User: The target is a four helix bundle protein from Flavobacteriales.

Target sequence: MMDNLDYNKVFAIKTKQIAISIIKEFSKLPYNEAFSVIRKQVYRSSTSMAANYRARCRARSKAERFSKLSIVIEETDETLFWLEMLEKLNYVQNDILLDLKIKTEEVLKTTSSYRKMLKD

Starting binder: MSPRVALNVALLVAAQASSDAYADPGARRDLLRLAERLYRRFRRRLTPEQRREFEEYVRIVRRAAEQ

Predicted complex (target, then binder):
């Protein structure tokens, strides 16, 4: 029997779950004006990462897939930047941040490596 | 690049090669060469389980390239 393989869903689910976890975990935290500014930024970048990855899976040309992949990389890198900033400011518990950073960094390294190899 | 990242890239290569909406035989052959090169580079650093998984991805790409 041929594989029922949908490998695009693996990373689509992974990117979506990161964004959902950020929103779920950070929405529980007490209001702080500085944190609110950073929280809004990471909500935007992480949800955009997931949405653009989904759009990449639906792209109908090689050029469009490359373009969407580049956007995913940019939004993933920005998400990691905000998570690092939150860590240095001690707004979020370390165990929550470490898990999110590890997962986000894995997405960034994988998508960056893939884009690089596509150019070769 | 770590063995984990290499395995994830192989997964993405297999997904791209399997896409019917995007089927370009030349591009699929390029993806096959990429997957094979990546496997040769990393196979000694993979666990037996990771090697079996990676080899499955290469088989998927090869099958797509032969269509």
């Amino acid at each position: 029997m041929m594989d029922n393989l949908d490998y695009n869903k693996v990373f689509a689910i992974k990117t979506k779950q990161i964004a959902i976890s950020i929103i779920k975990e950070f929405s529980k935290l007490p209001y702080n004006e500085a944190f609110s500014v950073i929280r809004k930024q990471v909500y935007r970048s992480s949800t955009s990462m997931a949405a653009n990855y989904r759009a990449r899976c639906r792209a109908r040309s090689k050029a469009e897939r490359f373009s969407k992949l580049s956007i995913v990389i940019e939004e993933t890198d920005e998400t990691l930047f905000w998570l690092e900033m939150l860590e240095k400011l001690n707004y979020v518990q370390n165990d929550i941040l470490l898990d999110l950073k590890i997962k986000t960094e894995e997405v960034l390294k994988t998508t960056s490596s893939y884009r690089k190899m596509l150019k070769d | 690049m770590s063995p984990r990242v290499a395995l994830n890239v192989a997964l993405l290569v297999a997904a791209q090669a399997s896409s019917d909406a995007y089927a370009d035989p030349g591009a699929r052959r390029d993806l096959l060469r990429l997957a094979e090169r990546l496997y040769r580079r990393f196979r000694r650093r993979l666990t037996p389980e990771q090697r079996r998984e990676f080899e499955e991805y290469v088989r998927i790409v090869r099958r797509a390239a032969e269509q």

Expert: All structures and binding effects here are computed predictions, not measurements.

User: What does L12S do in the binder's first helix?

Expert: It is expected to reduce affinity sharply. L12 rests against the target's F11, T110 and Y114, and with serine the binder has no reliable placement. A small polar side chain probably cannot fill this largely hydrophobic site. The starting binder remains the working design.

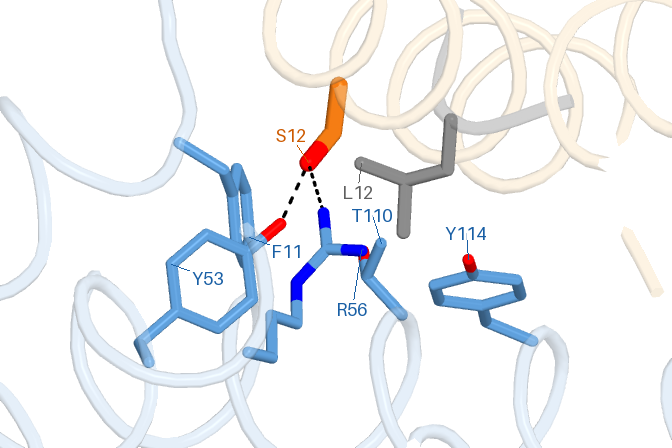
L12S near target F11, T110 and Y114, with the old side chain gray, the new one orange and target residues blue. The close-ups each come from a single predicted structure, whose polar contacts are dashed; only those that persist from model to model count as bonds in the text.

User: And Q16D, one turn along?

Expert: The modelled interaction gets much stronger. Glutamine hydrogen-bonds to target Y114; aspartate keeps that bond and adds salt bridges to target R56 and R65. Its negative charge likely suits these neighbouring arginines. Q16D enters the working design.

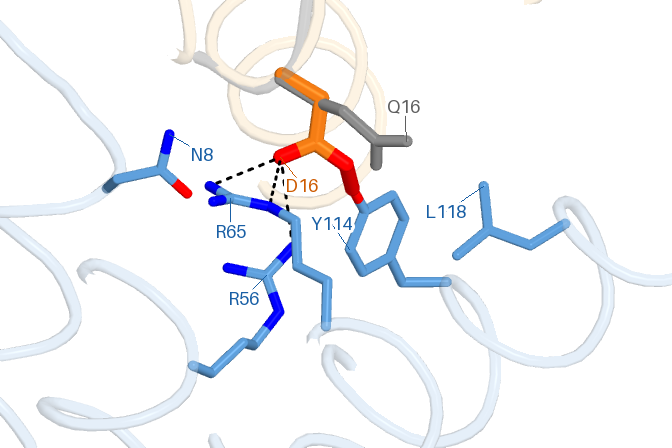
Q16D with target R56, R65 and Y114.

User: What about I60V in helix 3?

Expert: It ranks about level, so I60 stays. Isoleucine only grazes target D3, while valine meets target M2, apparently an unimportant exchange at the interface's edge.

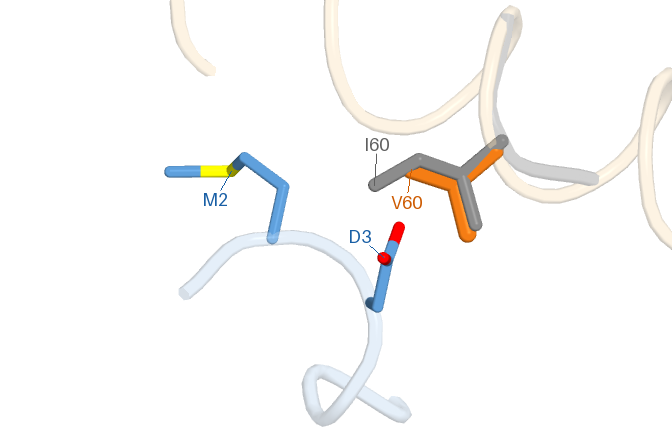
I60V beside target M2 and D3.

User: How does L34E in helix 2 fare?

Expert: Predicted affinity hardly changes, and the swap is left out. Leucine lies against target M117, which glutamate scarcely reaches, suggesting that this hydrophobic contact contributes little.

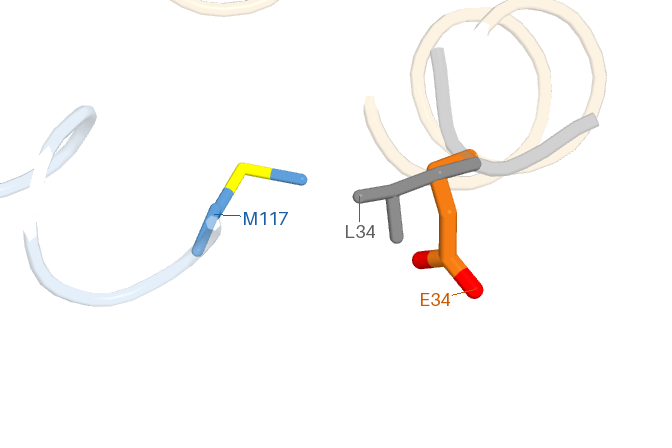
L34E beside target M117.

User: What happens with L12F?

Expert: It scores below the working design, so leucine stays. Phenylalanine retains contact with target F11 and Y114 and also reaches Y53, R56 and T111. More contact need not mean a better fit: the rigid ring may crowd the site.

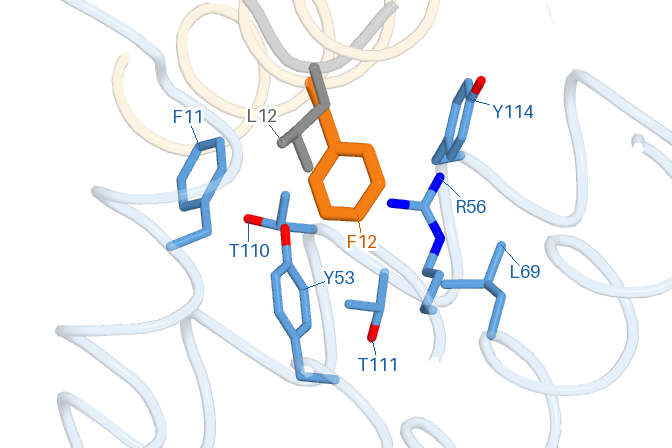
L12F among target F11, Y53, R56 and Y114.

User: And L12M+D16Y?

Expert: This is expected to be a far weaker binder and is dropped. No dependable bound arrangement emerges. Tyrosine removes the charge paired with target R56 and R65, while methionine brings a more flexible chain to F11 and Y114; either could be responsible.

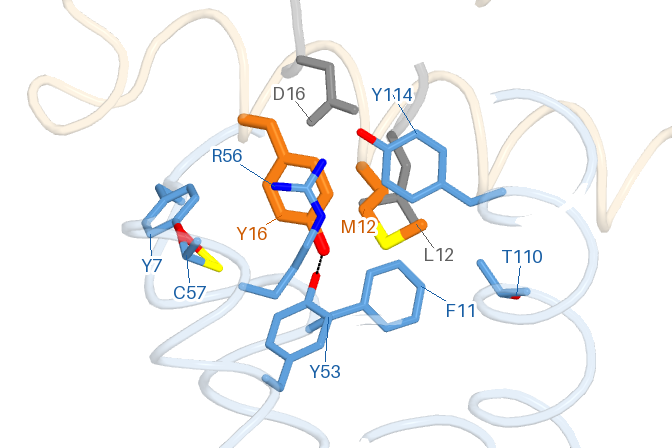
L12M+D16Y near target F11, R56 and Y114.

User: What about L12W+A15Y, both in helix 1?

Expert: The pair ranks far lower and is set aside. L12 normally meets target F11 and Y114, while A15 sits against target Y7 and hydrogen-bonds through its backbone to target N8. The variant cannot be placed with confidence, perhaps because two bulky rings hold the helix away.

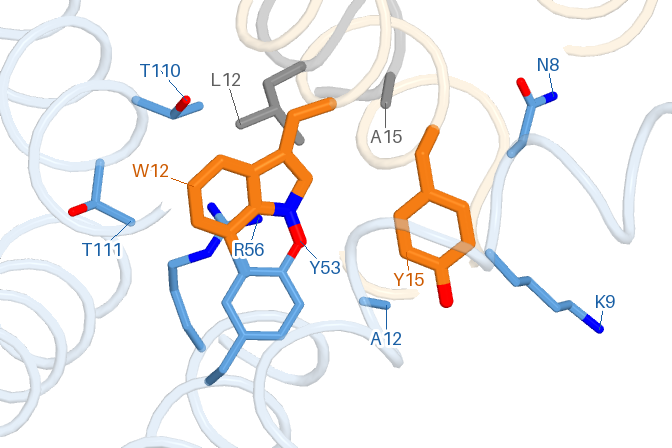
L12W+A15Y near target N8, Y53 and R56.

User: How about L12I+Y22D, changing helix 1 and the following loop?

Expert: This step is expected to enhance affinity, and both swaps join the working design. Isoleucine keeps leucine's contacts with target F11 and Y114. Binder position 22 loses target K62 and just brushes R60, while the binder's A15 and D16 gain contacts with target N8. This step alone cannot separate the two swaps.

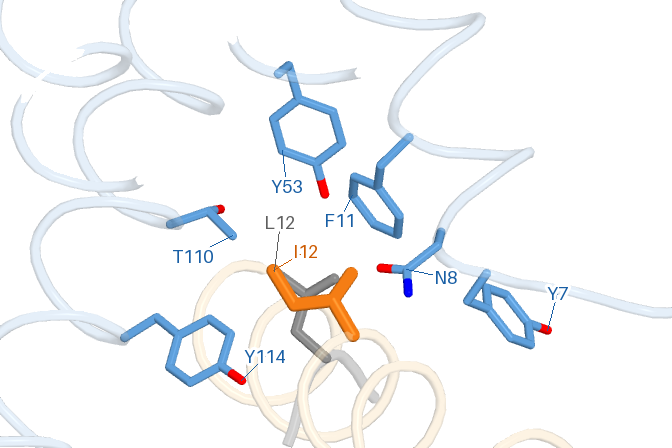
L12I among target F11, T110 and Y114.

User: What does V5G+Y57N do?

Expert: The modelled interaction gets much weaker, so neither is kept. Binder V5 leans on target K109, and binder Y57, in helix 3, on target L5 and Y7. No convincing complex remains. Both swaps remove packing surface, and glycine may also loosen helix 1.

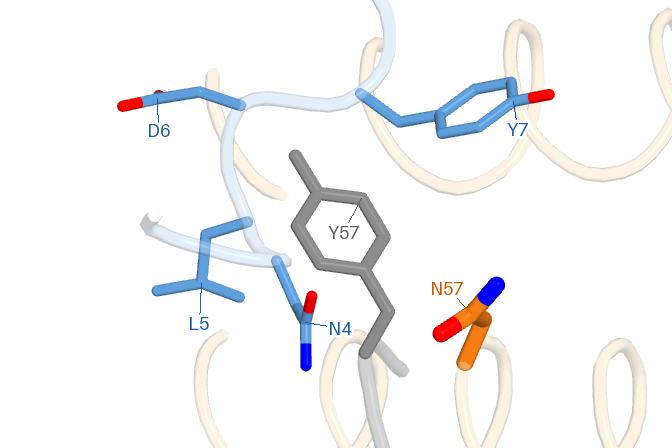
Y57N near target L5 and Y7.

User: And I12L by itself?

Expert: It ranks lower, so I12 stays. Leucine still meets target F11 and Y114 and adds Y7 and N8, but binder N8 loses target F11 and binder A15 loses target Y7. Isoleucine, branching nearer the backbone, may let its neighbours settle better.

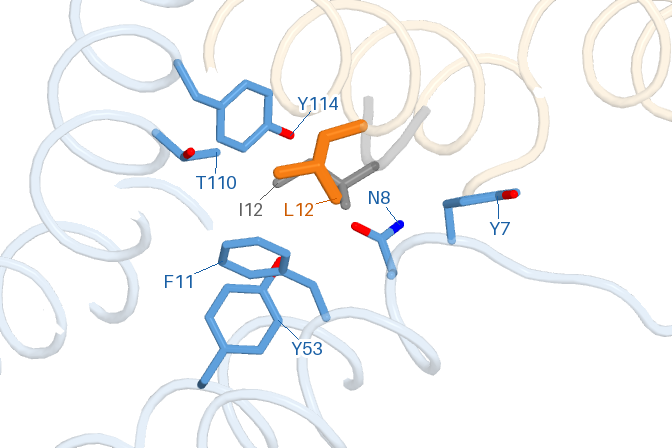
I12L with target Y7, N8, F11 and Y114.

User: What comes of V5A+I12Y?

Expert: A large drop in affinity is expected, and the pair is discarded. The binder has no trustworthy position. Alanine shortens the side chain facing target K109, and tyrosine may overfill the space by F11 and Y114, though their effects are not separated.

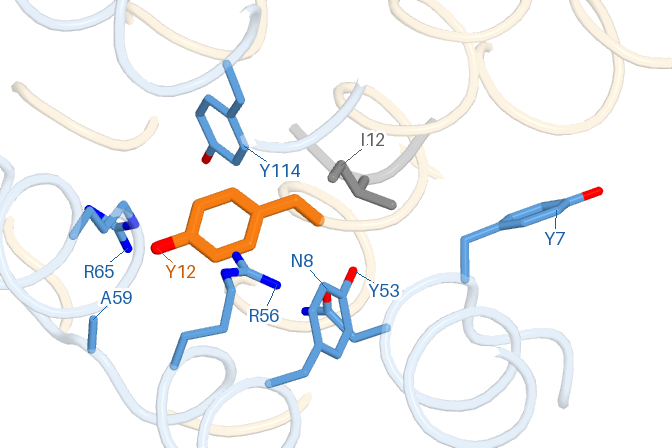
I12Y laid onto the earlier design's pose, near target Y53, R56 and Y114.

User: What about I12M+D16V+D22I?

Expert: It scores far below the working design and is not retained. Its bound geometry is uncertain. Valine cannot replace D16's salt bridges to target R56 and R65, a plausible cause, but the packing residue at binder position 12 and the lightly engaged D22 change too.

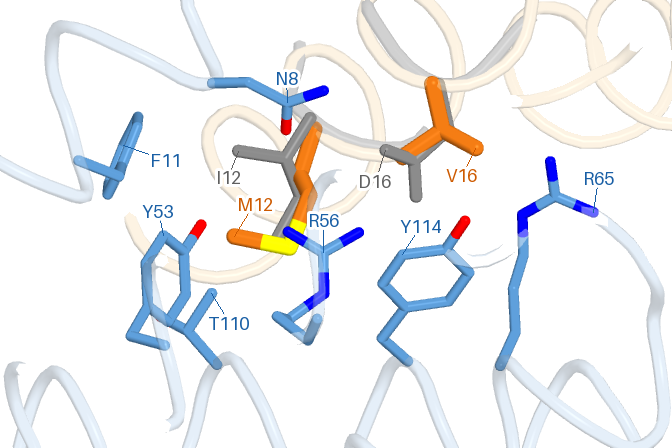
I12M+D16V laid onto the earlier design's pose, near target F11, R56, R65 and Y114.

User: And D22F+A27D+Y57L, across the loop and helices 2 and 3?

Expert: This is expected to be a stronger binder and becomes the working design. The binder shifts, and where D22 only skimmed target R60, F22 lies against K62, R65 and F66. Binder position 27, previously without a steady partner, forms a salt bridge with target K62. Binder L57 keeps target Y7 but loses L5. Added packing and charge pairing may both help, though no single swap can take the credit.

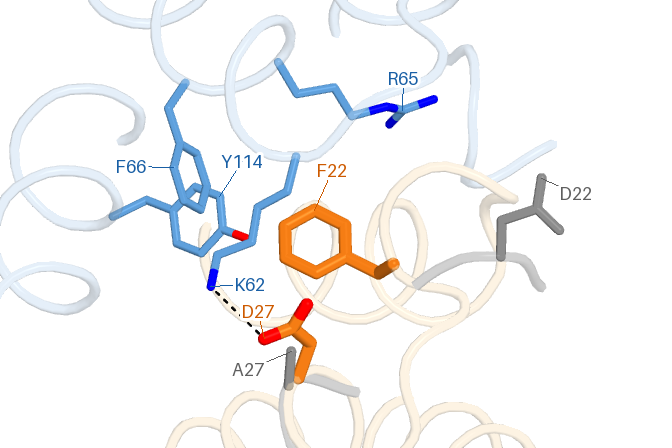
D22F+A27D near target K62, R65 and F66, with the old binder laid onto the new pose.

User: What does F22Y do?

Expert: Expected affinity is about the same, and F22 stays. Tyrosine keeps target K62 but loses R65 and F66, so those extra ring contacts seem dispensable.

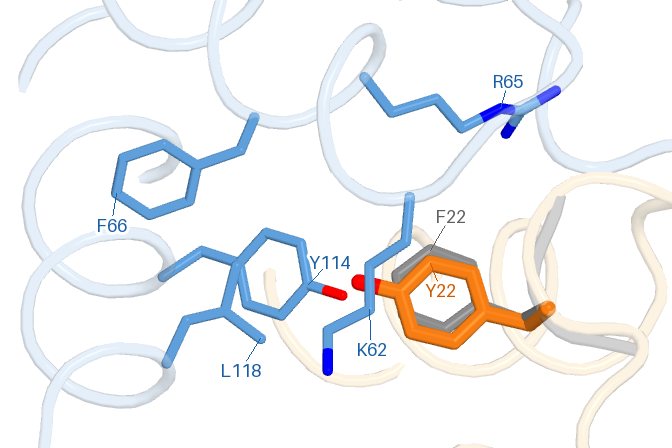
F22Y beside target K62, R65 and F66.

User: How does R4A+V9L+V13L in helix 1 compare?

Expert: It ranks alongside the working design, which is unchanged. Alanine gives up R4's salt bridge to target E106. Binder L9 adds target S113 and M117 to valine's T110 and Y114, and position 13 stays on target Y114. Gains and losses may cancel, or each may be small.

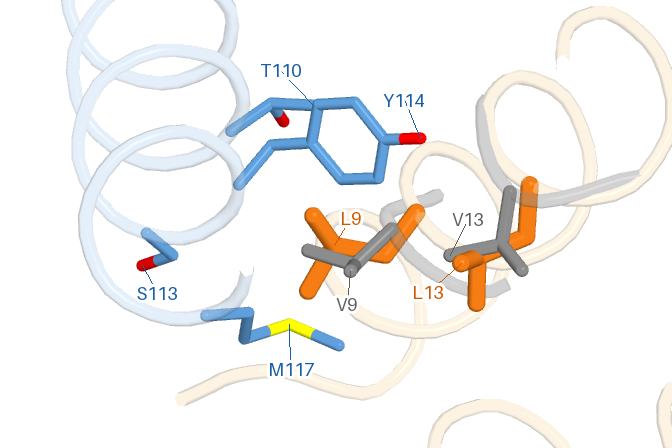
V9L+V13L facing target T110, S113, Y114 and M117.

User: What about D16K+E56P+I60V?

Expert: The modelled interaction weakens greatly, and none is adopted. The prediction finds no reliable complex. Lysine puts positive charge where D16 paired with target R56 and R65, probably repelling them. Binder E56 has no steady target contact, but proline could disrupt helix 3, where valine also trims I60's side chain beside target Y7.

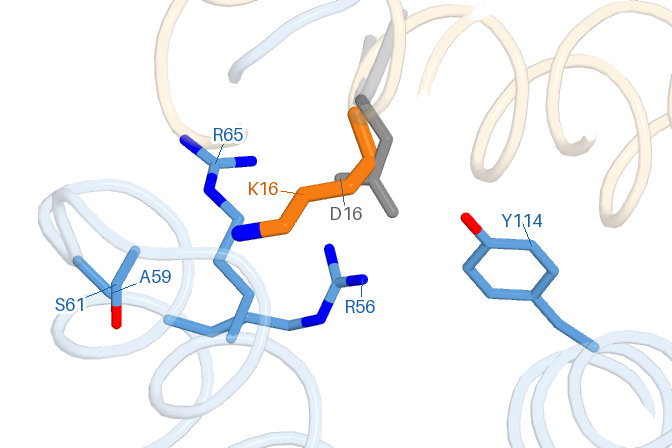
D16K laid onto the earlier design's pose, near target R56, R65 and Y114.

User: And R4K+F22Y?

Expert: It scores about even with the working design and is not carried forward. Lysine hardly reaches target E106, losing arginine's salt bridge, and tyrosine again keeps only target K62. That salt bridge appears to matter little.

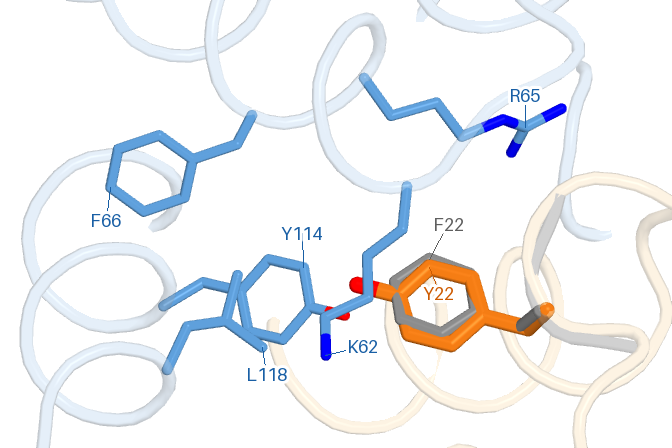
F22Y with target K62, R65 and F66.

User: Which design ranks highest overall?

Expert: The one carrying L12I+Q16D+Y22F+A27D+Y57L. It is expected to be a far stronger binder than the start, and its interface is predicted with confidence.

Final sequence: MSPRVALNVALIVAADASSDAFADPGDRRDLLRLAERLYRRFRRRLTPEQRREFEELVRIVRRAAEQ

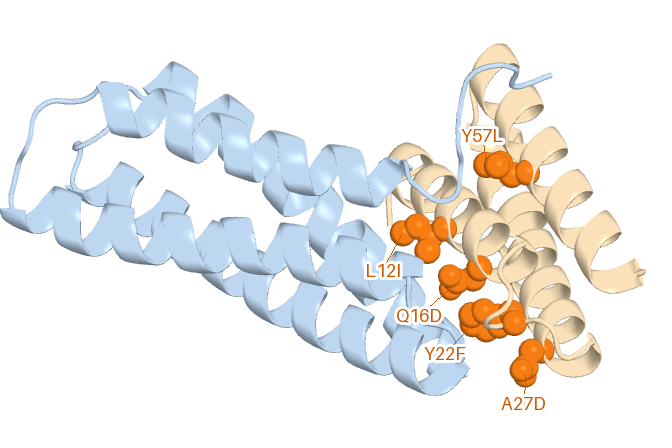
The whole final complex, with the target pale blue, the binder pale orange and side chains that differ from the start as orange spheres.

User: What does this target want from a binder?

Expert: The predictions favor a first helix with two anchors: aspartate at 16, pairing with target R56 and R65 and hydrogen-bonding to Y114, and a medium-sized hydrophobic residue at 12, preferably isoleucine, against target F11 and Y114. They also favor, as a group, an aromatic ring at 22 and aspartate at 27 around target K62, with leucine at 57 on target Y7. Binder positions 4, 9, 13, 34 and 60 appear more tolerant.

They disfavor serine or phenylalanine at 12. With less certainty, since these changes come in combinations, they also argue against losing the negative charge at 16, methionine or other large rings at 12, a bulky residue at 15, shrinking V5, and proline within helix 3.